Client: My target is the broad specificity phosphatase PhoE, from the Terrabacteria group, possibly just one domain of it: MTKFYFIRHGETDFTLADTKIYKNWGFNMLPLSNKGVEQIKATAKDKRLKSAKIIVTSPYGRAMHSAAIISKELGIDLVVETNLHEWVANIDYNYIPDDEAKENLKEFFKNDGEKSNDPKYNYETANSMKDRVYLVLEKYKNYGEVIIVCHGLLMERFLDVCEVSNGEIVEYILE

The starting binder is a nanobody: QVQLVESGGGLVQPGRSLRLSCAASGYLSRYRRAAWYRQAPGKQRELVASITSDGRTKYADSVKGRFTISRDNGKNTVYLQMNSLKPEDTAVYYCNVARTRYWGQGTQVTVSS

Here is the predicted structure of the unmutated complex.
Amino acid sequence: MTKFYFIRHGETDFTLADTKIYKNWGFNMLPLSNKGVEQIKATAKDKRLKSAKIIVTSPYGRAMHSAAIISKELGIDLVVETNLHEWVANIDYNYIPDDEAKENLKEFFKNDGEKSNDPKYNYETANSMKDRVYLVLEKYKNYGEVIIVCHGLLMERFLDVCEVSNGEIVEYILE
Amino acid sequence: QVQLVESGGGLVQPGRSLRLSCAASGYLSRYRRAAWYRQAPGKQRELVASITSDGRTKYADSVKGRFTISRDNGKNTVYLQMNSLKPEDTAVYYCNVARTRYWGQGTQVTVSS
């Protein structure tokens, strides 16, 4: 029995999102905003986290930035797990423009996260997200208490919660 | 963190109705899915009905057409209207929100002559 503390990364700094580096290639490397840093500093002081043994984080810049802040506060190691990345608008992992990604997200919600009947849409399903989160949790199930730093939609669909705020902690027990 | 209190169970005759209530200590709108489960003696806990925050429902085959799940986010309450009750509906009924495995003590429903 291991308790997992799921934490959504802090607010992302989108002020540079349209610049050359971050527009396509580096979009998921964007750091936290100043507000995002303060959100996570506050989260890191939450007493529930004091007994955590390890931090497991998404590879995205906003998540790793959040995990680093928590690691500094708690004095525990972090590891990166690619399977904690956010929902993807297409399962080929190709970059697509924001307008197309938004359309795919609408279709995802229309179908309650299930595969669309329209073959035009190739977004990641809710079950795909759940499966890859479980793969990560199984690797760390013997640690007792583990922090997971990840993303809003991933947490919503894995934990069956709504409106996860930046820096919010949601507890999960894997038996 | 969320506390759940089930109520409304009791002893009823076959064919009668009961309405179960589940009061949540936090904001119910926070939870994408709310559900009722039941556990009869010697059996595993089974899903009876679920409802999402946008009103999508699912029912176990054994209760379709007889049971109705609803949620009132303003009152932080999930309901299960159970009509045309049968002896095989006898169980402890539990509500649950999210996958955080928080279970209340449940409410006993007994359907017997």
């Amino acid at each position: 029995m291991t308790k997992f503390y799921f934490i959504r990364h802090g607010e992302t700094d989108f002020t540079l999102a349209d610049t050359k580096i971050y527009k396509n290639w580096g979009f998921n490397m964007l750091p936290l905003s100043n507000k995002g840093v303060e959100q996570i500093k506050a989260t890191a002081k939450d007493k529930r986290l004091k007994s955590a043994k390890i931090i497991v984080t998404s590879p995205y810049g906003r998540a790793m930035h959040s995990a680093a802040i928590i690691s500094k506060e708690l004095g525990i190691d972090l590891v990166v797990e690619t399977n904690l990345h956010e929902w993807v608008a297409n399962i080929d992992y190709n970059y697509i423009p924001d307008d197309e990604a938004k359309e795919n997200l609408k279709e995802f919600f229309k179908n309650d996260g299930e595969k669309s009947n329209d073959p035009k849409y190739n977004y990641e399903t809710a079950n795909s997200m759940k499966d890859r989160v479980y793969l990560v949790l199984e690797k760390y199930k013997n640690y007792g208490e583990v922090i997971i730093v990840c993303h809003g939609l991933l947490m919503e669909r894995f934990l069956d919660v709504c409106e996860v705020s930046n820096g919010e902690i949601v507890e999960y027990i894997l038996e | 963190q969320v506390q759940l209190v089930e109520s409304g169970g009791g002893l009823v005759q076959p064919g009668r109705s009961l309405r179960l209530s589940c009061a949540a200590s936090g904001y119910l709108s926070r939870y994408r899915r709310a559900a009722w489960y039941r556990q009869a003696p010697g059996k595993q806990r089974e899903l009876v009905a679920s409802i999402t925050s946008d009103g999508r429902t699912k029912y176990a085959d054994s209760v379709k057409g007889r049971f109705t799940i609803s949620r009132d986010n303003g009152k932080n309450t999930v309901y299960l209207q159970m009509n045309s009750l049968k002896p095989e509906d006898t169980a402890v009924y539990y509500c649950n929100v999210a996958r955080t495995r928080y279970w209340g003590q449940g409410t006993q429903v007994t359907v017997s002559s």

Where do the two meet?

Consultant: At a patch of the target centred on the loop from D160 to E163. Around it lie D112 in another loop, helix residues including F109, K110, K130, R157 and L159, and strand residues including E168, E171 and Y172. The nanobody approaches with all three CDR loops. Numbering is sequential along each chain, with no antibody scheme. The structures are all modelled, so every effect on binding is a prediction, not a measurement.

Client: In round 1, does the swap R32->T in the binder's CDR1 damage the interface?

Consultant: Yes, binding likely suffers badly. The binder's R32 forms salt bridges with the target's D112 and D160, lies against R157, D160 and C162, and makes a backbone hydrogen bond with D160. With threonine, no reliable pose emerges. Its short side chain probably cannot span the same surface. The starting design remains the running best.

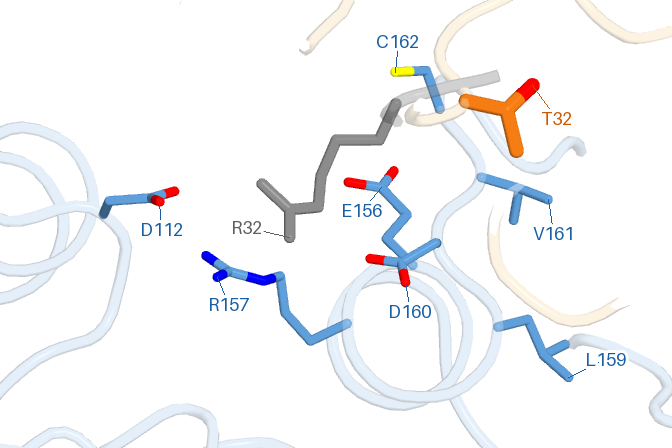
R32->T near the target's D112, R157, D160 and C162, with the old side chain gray, the new one orange and target residues blue. Here and below, any dashes link polar atoms that lie close in one sampled model; the text counts only contacts that most of the models share.

Client: Describe the change in predicted affinity from R30->H, also in CDR1, in round 2.

Consultant: Predicted affinity falls steeply. The binder's R30 hydrogen-bonds to the backbone of the target's C162 and forms a salt bridge with E168. The histidine variant has no trustworthy placement. Histidine is shorter and mostly uncharged at neutral pH, so it is plausibly a poor partner for that glutamate. R30 stays.

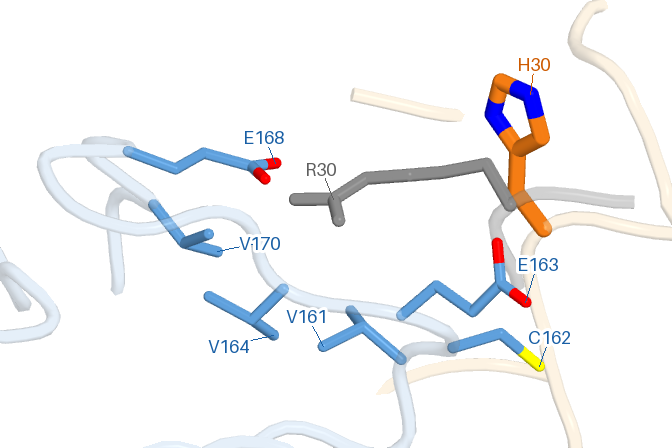
R30->H beside the target's C162, E163 and E168.

Client: How would you describe the impact of T100->N, in CDR3, in round 3?

Consultant: Positive, most likely. Neither residue keeps a steady contact with the target, and the differences appear next door. The binder's R99 leaves the target's F158 and L159 and gains a backbone hydrogen bond to D160, while the binder's R101 gains a hydrogen bond to the backbone of L159. I infer that asparagine lets CDR3 settle differently. The variant becomes the running best.

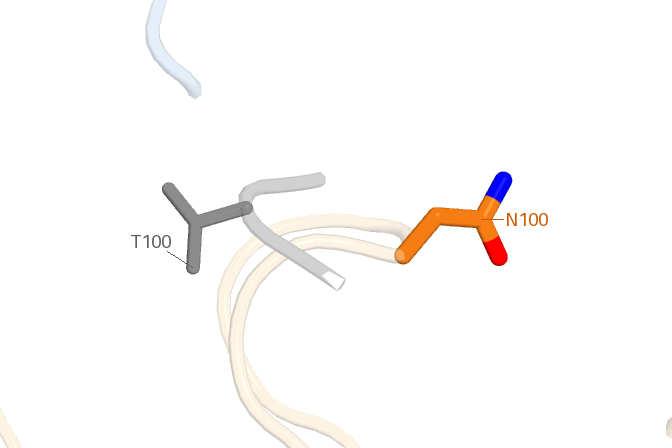
T100->N, with no target residue near enough to be drawn.

Client: For round 4, categorise Y31->R in CDR1: affinity-enhancing, affinity-reducing or affinity-neutral.

Consultant: Affinity-reducing, and strongly so in the prediction. The binder's Y31 rests on the target's V161, an aromatic ring against a hydrophobic side chain. With arginine, the complex cannot be modelled with confidence. Although acidic residues are nearby, this spot seems to suit a ring better than a flexible, charged group. Y31 is kept.

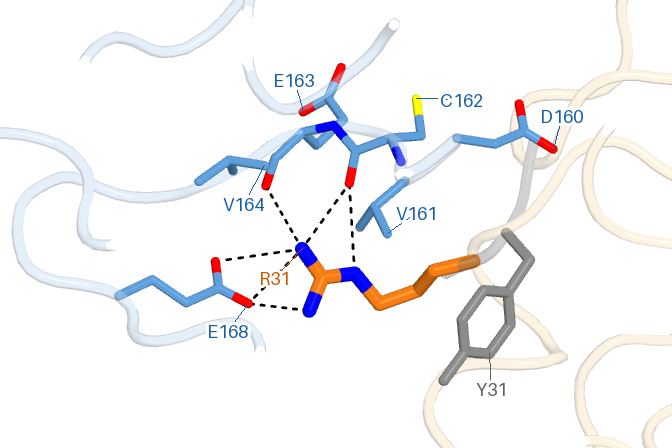
Y31->R among the target's D160, V161, C162 and E163.

Client: Could you check whether A98->Y, in CDR3, gives the target a stronger partner than the running best in round 5?

Consultant: No, a much weaker one is predicted. The binder's A98 only grazes the target's L159 and D160, and the tyrosine variant finds no convincing fit. Light contact need not mean spare room: a large ring here may keep the surrounding loop from approaching the target. Alanine stays.

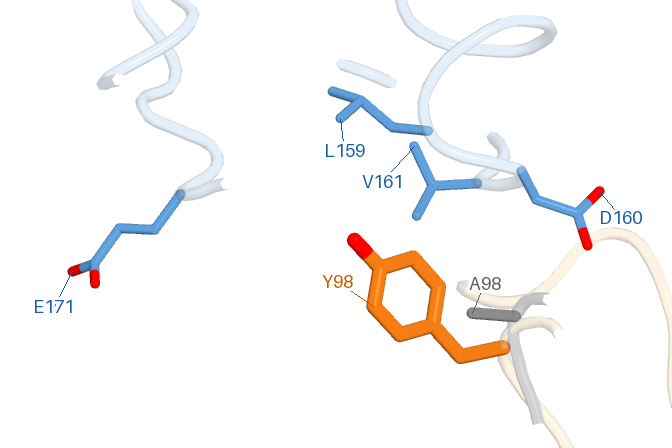
A98->Y facing the target's L159, D160, V161 and E171.

Client: In round 6, does R101->F in CDR3 damage the interface?

Consultant: Yes, binding likely suffers. The binder's R101 hydrogen-bonds to the backbones of the target's L159 and E171. Phenylalanine lies against E171, Y172 and I173, but its ring cannot donate those bonds.

Elsewhere, the binder's R56 loses a hydrogen bond to the target's F109, and R99 loses its backbone bond to D160. The binder's R32 and R33 gain some packing, though R32 also nears the target's positive K130. The added packing apparently fails to repay the lost polar contacts, and the swap is dropped.

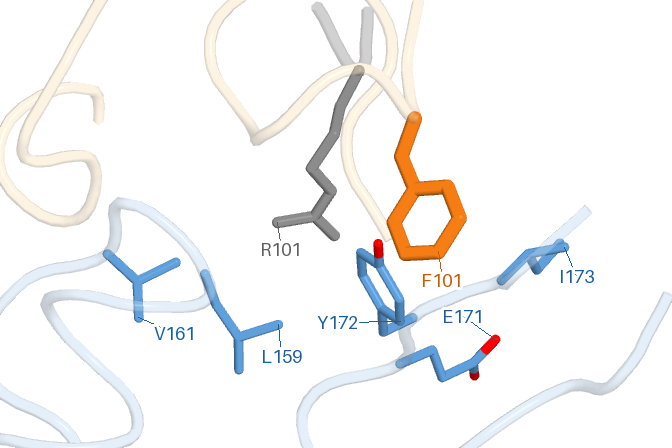
R101->F alongside the target's L159, E171, Y172 and I173.

Client: What happens to predicted affinity with R33->W, in CDR1, in round 7?

Consultant: Predicted affinity falls. The binder's R33 bonds to the target's D160 through its backbone, and tryptophan preserves that bond while adding no contact. The binder's R99 loses its own backbone bond to D160, but that alone does not establish a cause. The running best keeps R33.

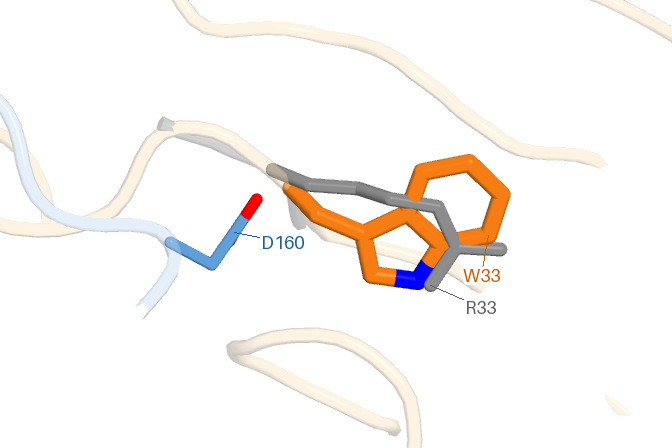
R33->W next to the target's D160.

Client: How would you describe the impact of R33->E in round 8?

Consultant: Negligible, most likely. The backbone hydrogen bond to the target's D160 survives, although glutamate puts a negative charge near that aspartate. Positive charge therefore seems dispensable here. The binder's R99 again loses its bond to D160, this time without an evident penalty, so that loss cannot by itself explain the tryptophan result. Bulk may matter, but the contacts leave it open. The running best is unchanged.

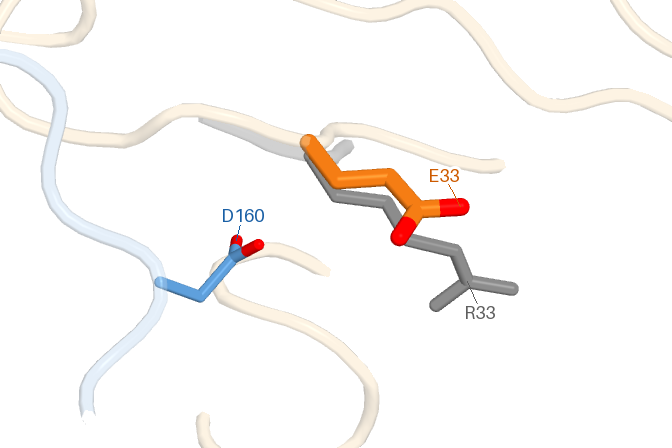
R33->E next to the target's D160.

Client: Categorise A98->V for round 9: enhancing, reducing or neutral for affinity.

Consultant: Predicted to be sharply affinity-reducing. Where the binder's alanine brushes the target's L159 and D160, valine leaves the model without a dependable pose. Valine is only modestly larger, but it branches right beside the backbone. Taken with tyrosine, this suggests that position 98 has very little room, so A98 stays.

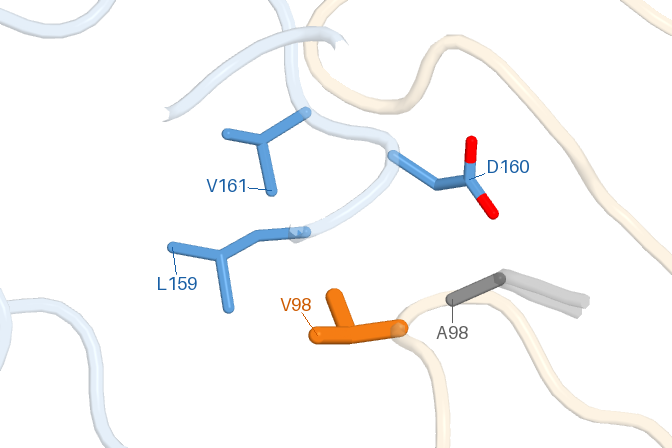
A98->V facing the target's L159, D160 and V161.

Client: In round 10, does R99->M in CDR3 give the target a stronger partner than the running best?

Consultant: Yes, a stronger partner is predicted. The binder's R99 lies against the target's D160 and bonds to it through the backbone, but its positive charge sits close to the target's K130. Methionine keeps both the packing and the hydrogen bond. Being long and neutral, it probably does the same job without the repulsion. M99 joins N100 in the running best.

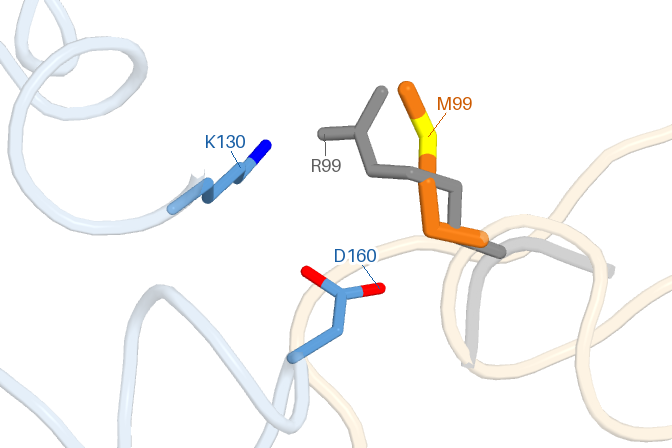
R99->M with the target's K130 and D160.

Client: Would R32->G damage the interface in round 11?

Consultant: Yes, binding is expected to suffer severely. Glycine has no side chain to replace the arginine's salt bridges with the target's D112 and D160, or its packing against R157 and D160, and no credible complex results. Glycine can still form backbone hydrogen bonds, so that ability alone appears insufficient. R32 is retained.

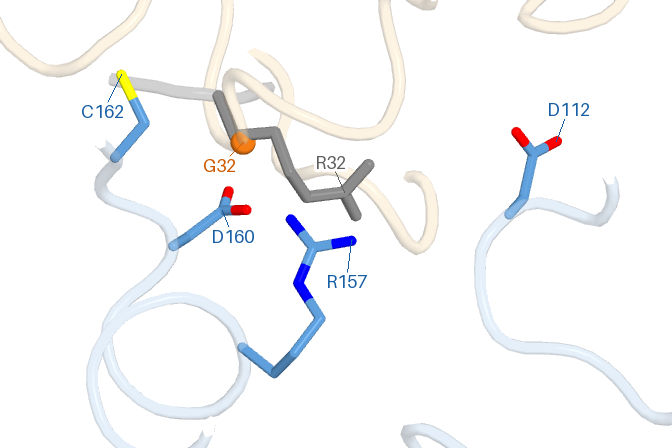
R32->G amid the target's D112, R157, D160 and C162.

Client: Describe the change in predicted affinity from R32->P in round 12.

Consultant: Predicted affinity drops a long way, and the binder's placement becomes uncertain. Proline probably lacks the arginine's reach toward the target's D112 and R157. It also restricts the backbone and has no amide hydrogen, which may disturb the pairing with D160. The swap is not carried forward.

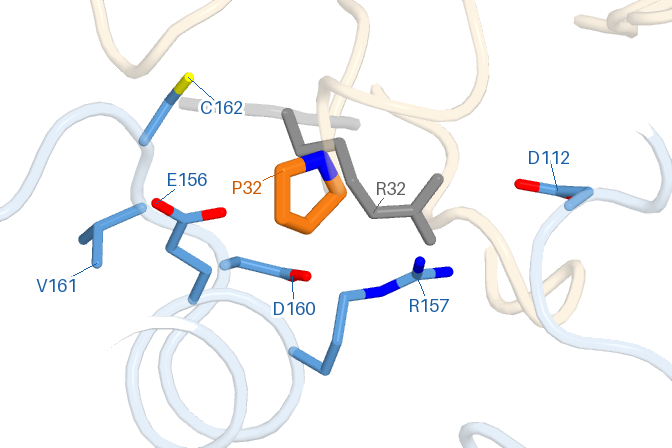
R32->P amid the target's D112, R157, D160, V161 and C162.

Client: What impact does R30->F have on binding in round 13?

Consultant: Strongly negative, most likely. Phenylalanine cannot reproduce the arginine's salt bridge with the target's E168, and its side chain offers no hydrogen bond to the target's backbone around C162. The model settles on no reliable arrangement. As with histidine, a ring seems a poor substitute for a long, positive donor, so R30 remains.

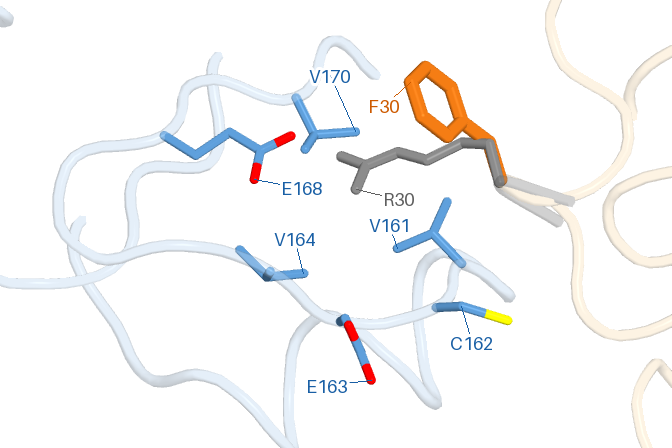
R30->F beside the target's C162, E163 and E168.

Client: For round 14, is R32->Y affinity-enhancing, affinity-reducing or affinity-neutral?

Consultant: Affinity-neutral, as modelled. Tyrosine gives up the salt bridges but hydrogen-bonds to the target's D112, lies against D112, R157, D160 and C162, and keeps the backbone bond with D160. It also takes away a positive charge that sat beside R157.

Meanwhile, the binder's R33 picks up a salt bridge with D112, coming near R157 itself, and M99 loses its backbone bond to D160. I infer that position 32 needs reach, packing and a donor more than charge, perhaps with R33 compensating. With no clear gain, the running best keeps arginine.

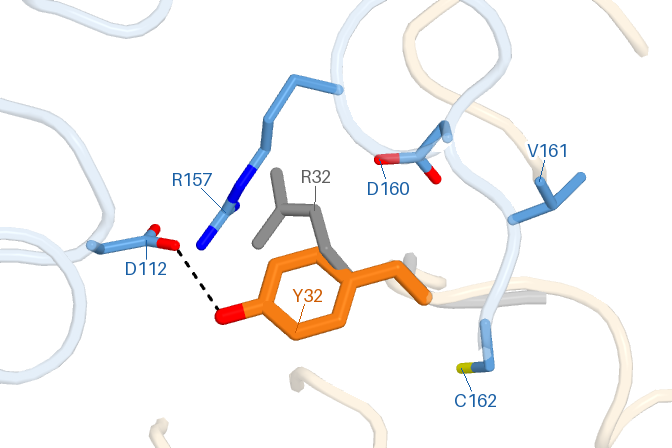
R32->Y amid the target's D112, R157, D160, V161 and C162.

Client: Could you check whether T52->I, in CDR2, makes a stronger partner than the running best in round 15?

Consultant: Yes, it is expected to be stronger. The binder's T52 makes only glancing contact with the target's D112, whereas isoleucine sits against it, and the binder's R56 stops packing there. Even an aspartate has carbon atoms to lean on, and the larger side chain plausibly fills the gap better. I52 enters the running best alongside M99 and N100.

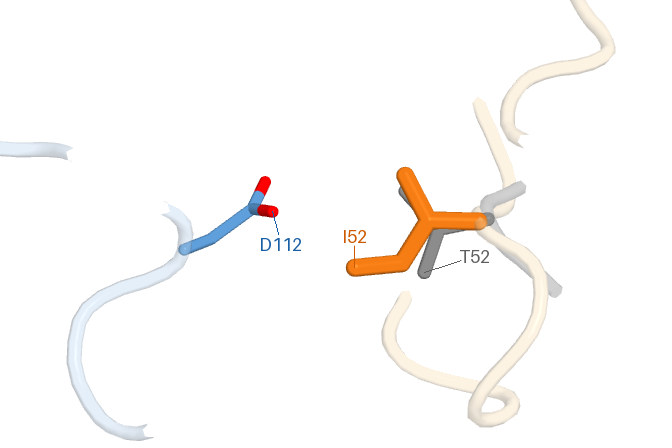
T52->I next to the target's D112.

Client: In round 16, does R32->D damage the interface?

Consultant: Yes, binding likely suffers greatly. The arginine's salt bridges depend on the target's acidic D112 and D160, and the aspartate variant yields no pose worth trusting. It is short, like threonine, glycine and proline, and it would probably repel those acids too. The nearby R157 apparently cannot rescue it, and R32 stays.

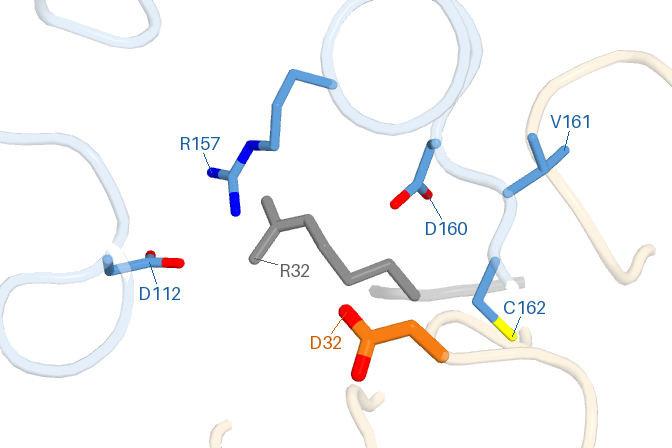
R32->D amid the target's D112, R157, D160, V161 and C162.

Client: Which design comes out best overall?

Consultant: The one carrying T52->I + R99->M + T100->N. It is predicted to bind far better than the starting design, with moderate confidence in the modelled interface.

Its sequence is: QVQLVESGGGLVQPGRSLRLSCAASGYLSRYRRAAWYRQAPGKQRELVASIISDGRTKYADSVKGRFTISRDNGKNTVYLQMNSLKPEDTAVYYCNVAMNRYWGQGTQVTVSS

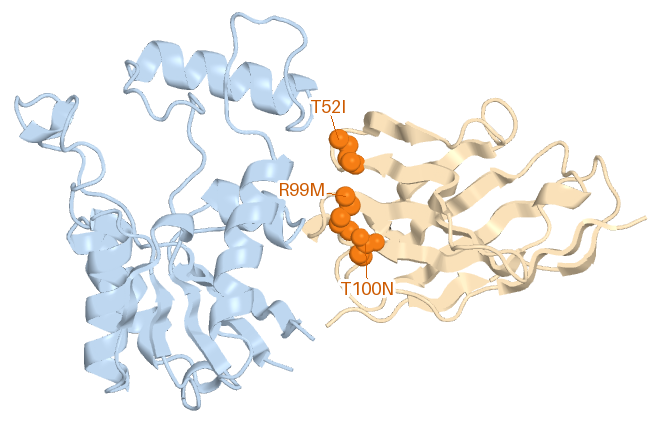
The whole final complex, with the target pale blue, the binder pale orange and the side chains that differ from the start as orange spheres.

Client: What does this target want from a binder?

Consultant: The predictions favor a binder that grips the target's D160 to C162 stretch through backbone hydrogen bonds, with CDR1 carrying much of the interface. They favor arginine at binder position 30 for the target's E168, and tyrosine at 31 over V161. Position 32 needs a long side chain that packs along R157 and D160 and donates to D112, either arginine or tyrosine. Position 33 works mainly through its backbone and accepts arginine or glutamate.

In CDR2, they favor isoleucine at 52 against the target's D112, while R56, never swapped, bonds to the backbones of F109 and K110. In CDR3, they favor a small alanine at 98, neutral methionine at 99 near the target's K130, asparagine at 100, probably for loop shape, and arginine at 101 to bond with the backbones of L159 and E171.

They argue against rings at 30 or 101, arginine at 31, short or acidic residues at 32, tryptophan at 33, extra bulk at 98 and positive charge at 99.